# Reading a minibinder interface on a Petrotoga NlpC/P60 protein

Let's begin with the surface our binder covers. On this NlpC/P60 domain-containing protein from Petrotoga, it consists mainly of strands, offering exposed backbone alongside aromatic and aliphatic side chains. Every structure and effect I describe is computed rather than measured.

The target: MAGGGSDYNRDCSRFIMDIFKCFGVYLPRDSKYQEIMTPAERTSFPQQTEERKIILDGLKTGDILFMKGHVMMYLGKFGNEYYVIHQGAGFKQKKPNGDLENFDIHGTFIMPLSVYTLNSSTTYLDSLSSAVKITQGLKI

The starting minibinder, 65 residues long: SRRKLAIIVIRPANEDYYKVTVMVFDRDDDDDDLRYIVRETTKRMRKDATFEELIELIKDFLKEN

The binder's first strand pairs with the target's Thr108 and Ile110. Its second strand covers the target's Phe91 and Phe103, and its helix lies over the target's Leu75 and Phe78. Each step makes replacements in the best binder so far, which I call the template.

## Leu34→Ala and Phe51→Leu

Our first entry, Leu34→Ala with Phe51→Leu, is a predicted improvement on the start. In the binder's helix, Phe51 rests on the target's Met73, whereas leucine reaches Ser13, Thr61 and Leu75 and forms a backbone hydrogen bond with Arg14. Loop position 34 only brushes the target either way. Leucine may fit better, though the two replacements share the credit. This becomes the template.

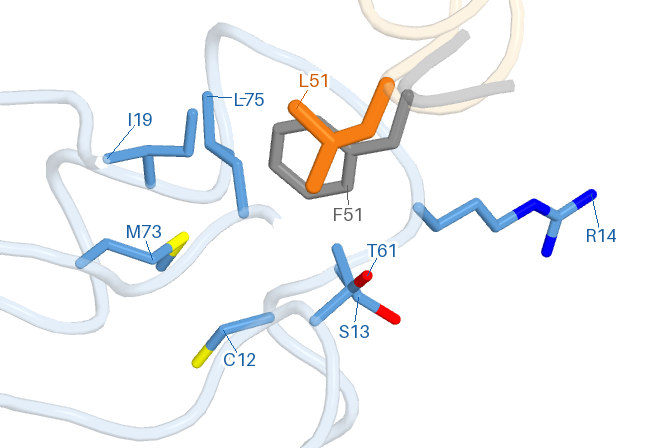
Phe51→Leu, with the old side chain gray, the new one orange, and target residues including Thr61, Met73 and Leu75 blue. These views use one predicted model apiece and draw its polar contacts as dashes; the text counts only contacts that most of the models share.

## Ile8→Met and Ile10→Gln

Once Ile8→Met and Ile10→Gln are made, the binder is expected to grip more loosely than the template. These first-strand positions lose their backbone bonds to the target's Ile110 and Thr108, and Met8 meets the target's Ile105 instead as the binder repositions. Branched isoleucines may help hold the strand in register. We keep the template.

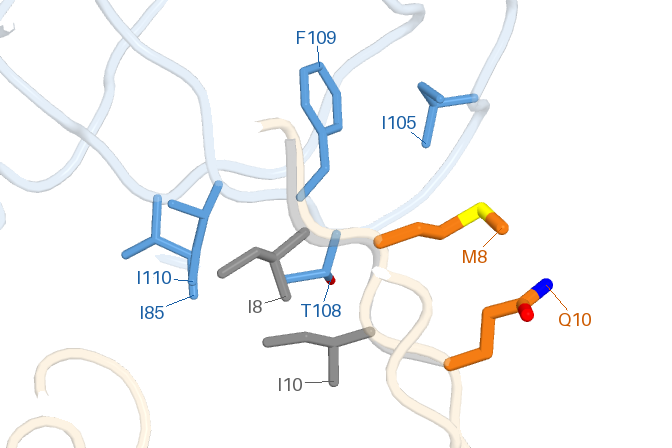
Ile8→Met and Ile10→Gln beside the target's Ile105, Thr108 and Ile110.

## Arg11→Phe and Glu52→Leu

Under Arg11→Phe and Glu52→Leu, predicted affinity falls steeply. Arg11, on the first strand, hydrogen-bonds to the backbone of the target's Ile105, which a phenylalanine side chain cannot do. Helix position 52 gives up only a faint contact with the target's Arg14, so I suspect the arginine matters more. Both are dropped.

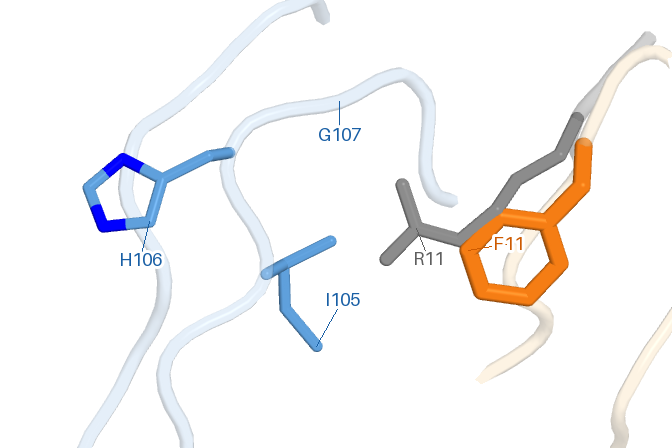
Arg11→Phe near the target's Ile105, His106 and Gly107.

## Ala6→Asn and Phe25→Tyr

The prediction is that Ala6→Asn with Phe25→Tyr leaves binding about unchanged. Asn6 still hydrogen-bonds to the target's Tyr83 and now leans against it. On the second strand, Tyr25 keeps the target's Phe103 but lets go of Phe91 and Gln93 as the binder resettles. Gains and losses may cancel, and the template stays.

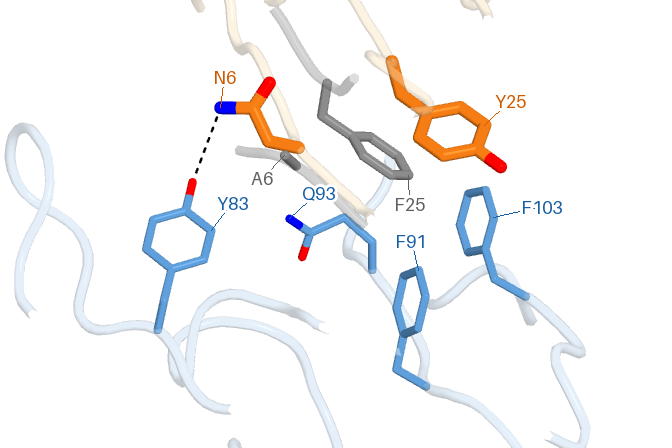
Ala6→Asn and Phe25→Tyr with the target's Tyr83, Phe91, Gln93 and Phe103.

## Phe25→Asp, Leu51→Ala and Leu62→Asn

Introducing Phe25→Asp, Leu51→Ala and Leu62→Asn greatly decreases computed affinity. Asp25 trades aromatic packing for a hydrogen bond to the target's Gln93. In the helix, Ala51 disengages, Asn62 leaves the target's Phe78 and Tyr83, and the whole binder moves. Stripping away so much hydrophobic surface is the likely cost, and we discard the set.

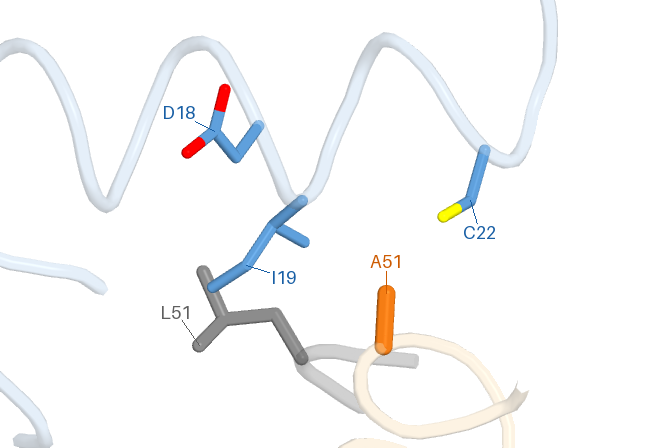
Leu51→Ala near the target's Asp18, Ile19 and Cys22, with the old binder overlaid on the new pose.

## Phe25→Leu and Ile55→Leu

With Phe25→Leu and Ile55→Leu, modelled engagement is comparable to the template's. Leu25 still covers the target's Phe91 and Phe103, losing Gln93, while Leu55 in the helix keeps the target's Thr61 and loses Phe78. An aliphatic side chain apparently can stand in for the ring at 25. The template is unchanged.

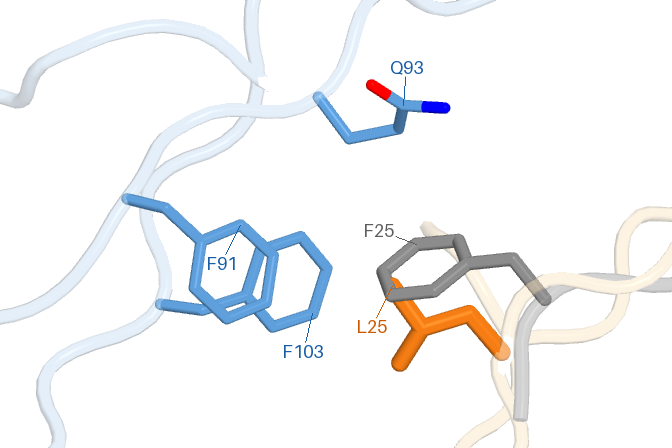
Phe25→Leu against the target's Phe91, Gln93 and Phe103.

## Ile8→Met and Tyr36→Pro

Next comes Ile8→Met with Tyr36→Pro, a large predicted regression. This time Met8 preserves the pairing with the target's Ile110. On the third strand, Tyr36 lies against the target's Lys95 and Pro96, whereas proline only grazes Glu101, and the binder shifts. Proline lacks a backbone NH and may distort that strand. Neither is kept.

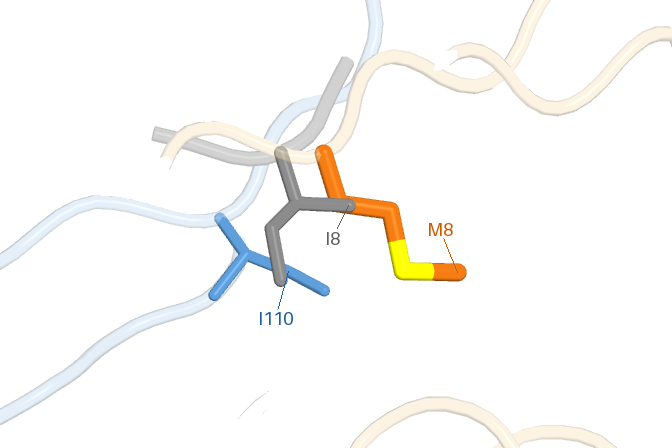
Ile8→Met beside the target's Ile110.

## Arg11→Gln and Glu52→Met

With Arg11→Gln and Glu52→Met in place, the binder should hold more loosely, according to the prediction. The bond to the target's Ile105 backbone disappears again, as does the faint touch on Arg14. Glutamine can donate hydrogen bonds, but perhaps lacks arginine's reach. We stay with the template.

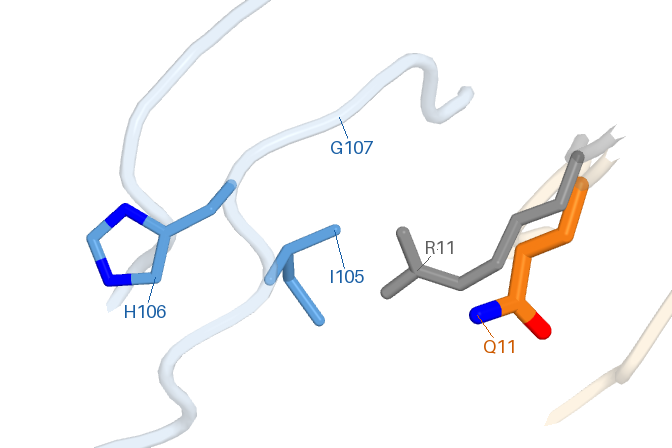
Arg11→Gln near the target's Ile105, His106 and Gly107.

## Asp48→Thr

Under Asp48→Thr, predicted affinity holds steady. This loop aspartate only skims the target's Phe15, and threonine makes no lasting contact, so little seems to be at stake. We retain the aspartate.

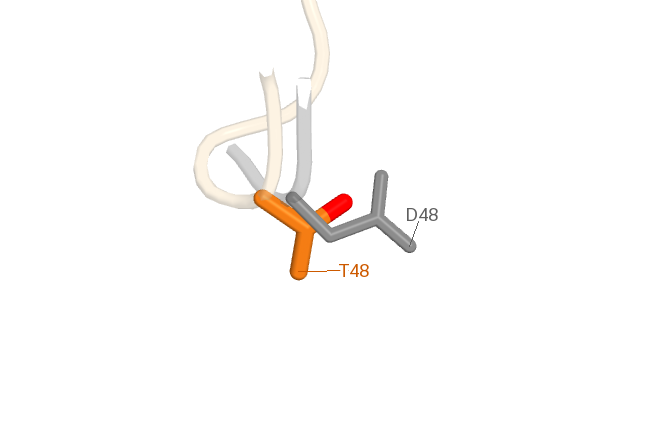
Asp48→Thr, with no target residue close enough to be drawn.

## Ala6→Val, Ile8→Leu and Arg35→Ala

I expect, from the computation, that Ala6→Val, Ile8→Leu and Arg35→Ala strengthen binding. Val6 and Leu8 preserve the backbone bonds to the target's Tyr83 and Ile110. On the third strand, Ala35 settles against the target's Pro96, which arginine scarcely meets, and the binder's Arg3 gains a salt bridge to the target's Glu81. Valine suits a strand, and alanine may allow a closer approach, but we cannot separate their effects. All three enter the template.

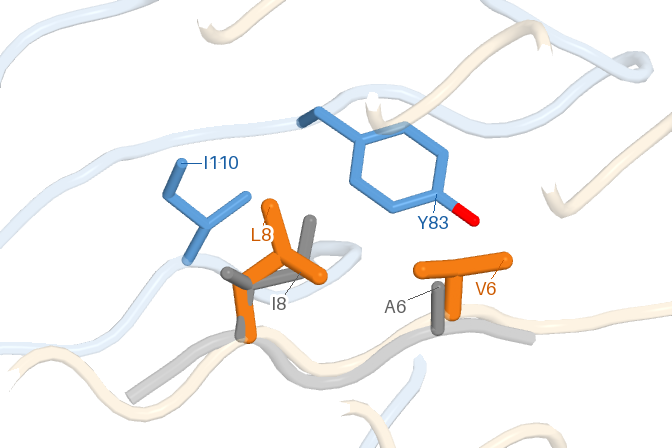
Ala6→Val and Ile8→Leu beside the target's Tyr83 and Ile110.

## Arg11→Ile, Lys47→Val and Leu51→Ala

Bringing in Arg11→Ile, Lys47→Val and Leu51→Ala lowers predicted affinity. Ile11 loses the bond to the target's Ile105, and loop position 47 stays out of contact. Leu51, which in this template meets the target's Phe23 and Met73, gives way to an alanine beside Ile19 and Cys22. The binder moves, and its Ile55 and Ile58 leave the target's Phe78, suggesting a poorly seated helix. We discard these.

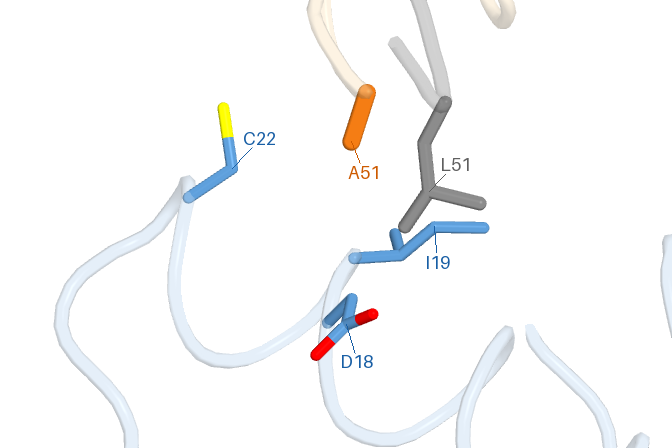
Leu51→Ala near the target's Asp18, Ile19 and Cys22, with the old binder superimposed on the new pose.

## Asp33→Gln

The computed effect of Asp33→Gln is about neutral. The loop aspartate has only a marginal contact with the target's Lys94, and glutamine has no persistent partner. That contact seems dispensable here, and the template stands.

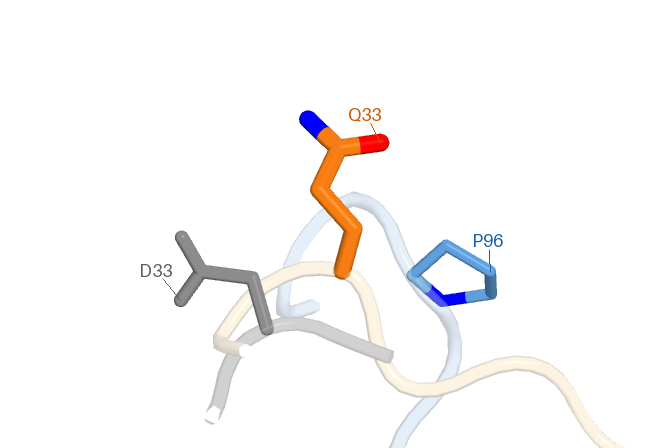
Asp33→Gln near the target's Pro96, with the old binder overlaid on the new pose.

## Leu8→Pro and Glu15→Pro

The entry with Leu8→Pro and Glu15→Pro is a large predicted step down. Pro8 retains packing and a backbone bond with the target's Ile110, and loop position 15 remains out of contact. Yet the binder shifts, and its Arg3 and Val6 lose their bonds to the target's Glu81 and Tyr83. Proline may strain the pairing strand, though either replacement could contribute. Both are dropped.

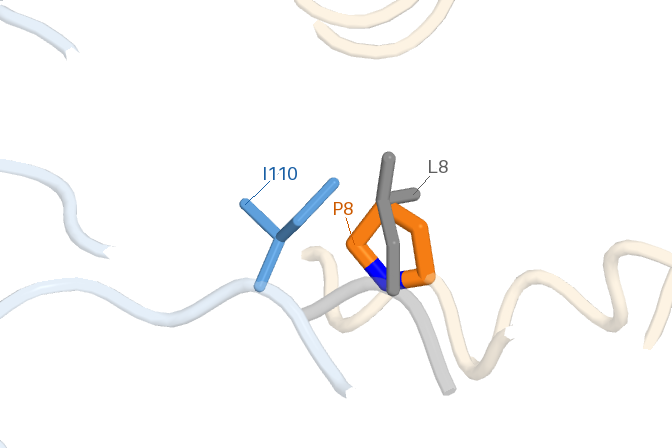
Leu8→Pro beside the target's Ile110.

## Phe25→Leu, Tyr36→Trp and Ile55→Leu

Once Phe25→Leu, Tyr36→Trp and Ile55→Leu are made, the predicted grip loosens. Trp36 extends tyrosine's contact with the target's Gln93 to Lys94, Glu101 and Phe103. Meanwhile Leu25 loses the target's Gln93, and Leu55 exchanges Phe78 for Thr61 and Leu75. The two leucines were tolerated in an earlier template, so the bulky tryptophan is a suspect, although its own contacts don't explain the decline. The template remains.

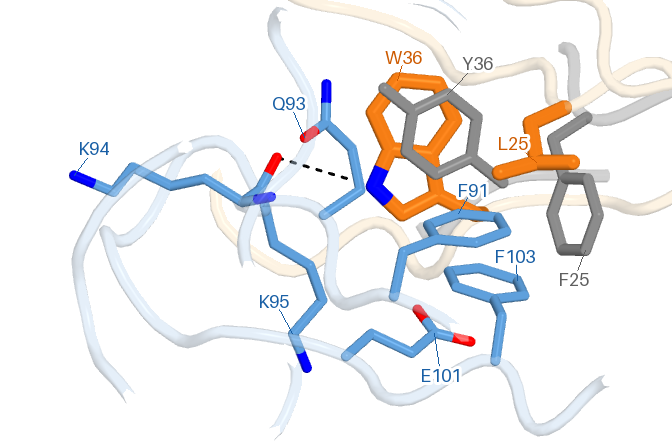
Tyr36→Trp and Phe25→Leu near the target's Phe91, Gln93, Glu101 and Phe103, with the old binder laid over the new pose.

## Leu8→Arg

Under Leu8→Arg, modelled affinity goes down. Position 8 abandons both packing and backbone pairing with the target's Ile110, and arginine bonds to the Ile105 backbone as the binder shifts. This lone replacement suggests that a long, charged side chain suits that hydrophobic spot poorly. Leucine stays.

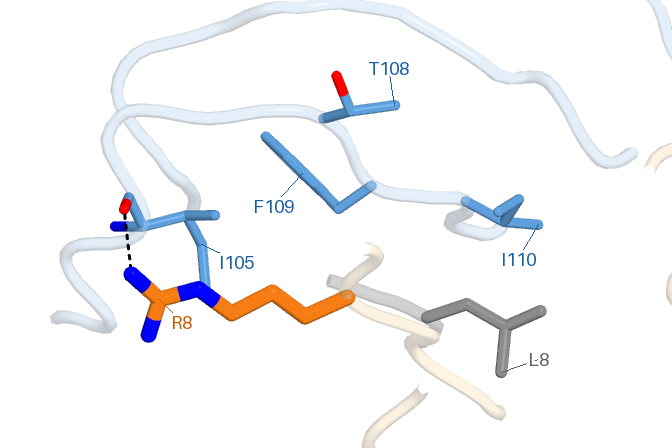
Leu8→Arg among the target's Ile105, Thr108, Phe109 and Ile110.

## Lys59→Glu

The prediction for Lys59→Glu is stronger binding. Both side chains lie against the target's Phe78, so this helix position's own contact doesn't explain the gain. Elsewhere, the binder's Asp31 gains a salt bridge with the target's Lys94, and its Asp33 a backbone bond to the target's Gln93. The charge reversal may act indirectly. Glu59 joins the template.

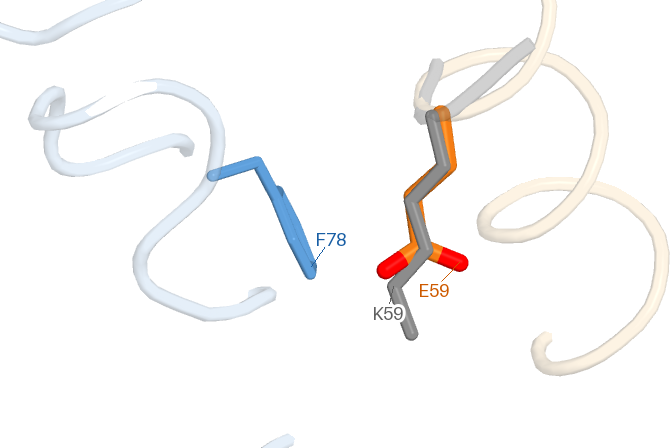
Lys59→Glu against the target's Phe78.

## Arg27→Trp, Ile55→Val and Glu59→Ala

Introducing Arg27→Trp, Ile55→Val and Glu59→Ala decreases expected affinity. On the second strand, Arg27 forms a salt bridge with the target's Glu81, while tryptophan rests on Pro96 instead. Val55 and Ala59 still reach the target's Phe78, but the binder moves and the new links to Lys94 and Gln93 vanish. Lost polar contacts plausibly contribute, and we keep the template.

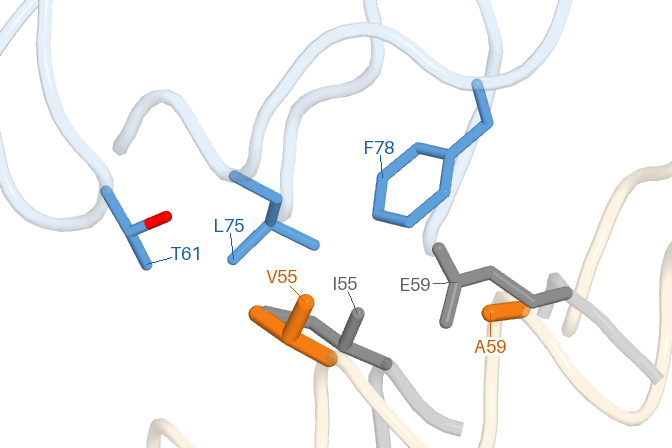
Ile55→Val and Glu59→Ala near the target's Thr61, Leu75 and Phe78.

## What this target wants

Our best design carries Ala6→Val, Ile8→Leu, Leu34→Ala, Arg35→Ala, Phe51→Leu and Lys59→Glu. It is predicted to bind far better than the start, with a confidently modelled interface.

Its sequence: SRRKLVILVIRPANEDYYKVTVMVFDRDDDDDDAAYIVRETTKRMRKDATLEELIELIEDFLKEN

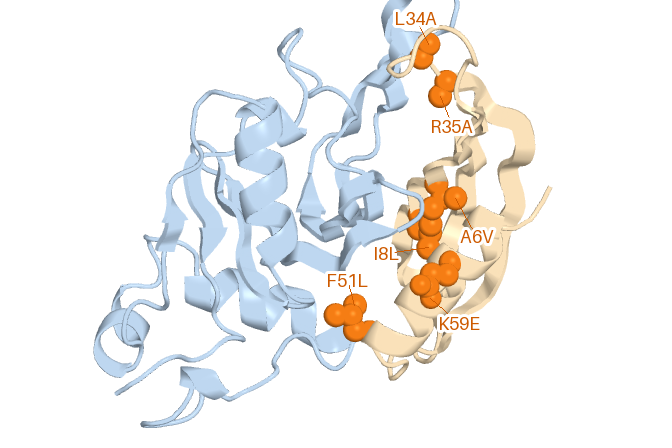
The final complex, with the target pale blue, the binder pale orange, and side chains that differ from the start as orange spheres.

The predictions favor a binder strand paired with the target's Thr108 and Ile110, with branched hydrophobic residues at binder positions 6, 8 and 10. They favor arginine at 11, reaching the target's Ile105 backbone, although it was never replaced alone.

They also favor hydrophobic cover for the target's Phe91 and Phe103, supplied by the binder's Ile7, Met23 and Phe25. In the helix, the preferred arrangement has Leu51 near the target's Leu75, and Ile55, Ile58 and Leu62 around its Phe78, with glutamate over lysine at 59. At the rim, the best design has small residues at 34 and 35, while its Arg27 and Asp31 complement the target's Glu81 and Lys94.

On these predictions, I would avoid proline in the strands, arginine at 8, and trading the hydrophobic contacts for small or polar side chains. Much of this rests on grouped replacements, so the pattern is firmer than any single assignment.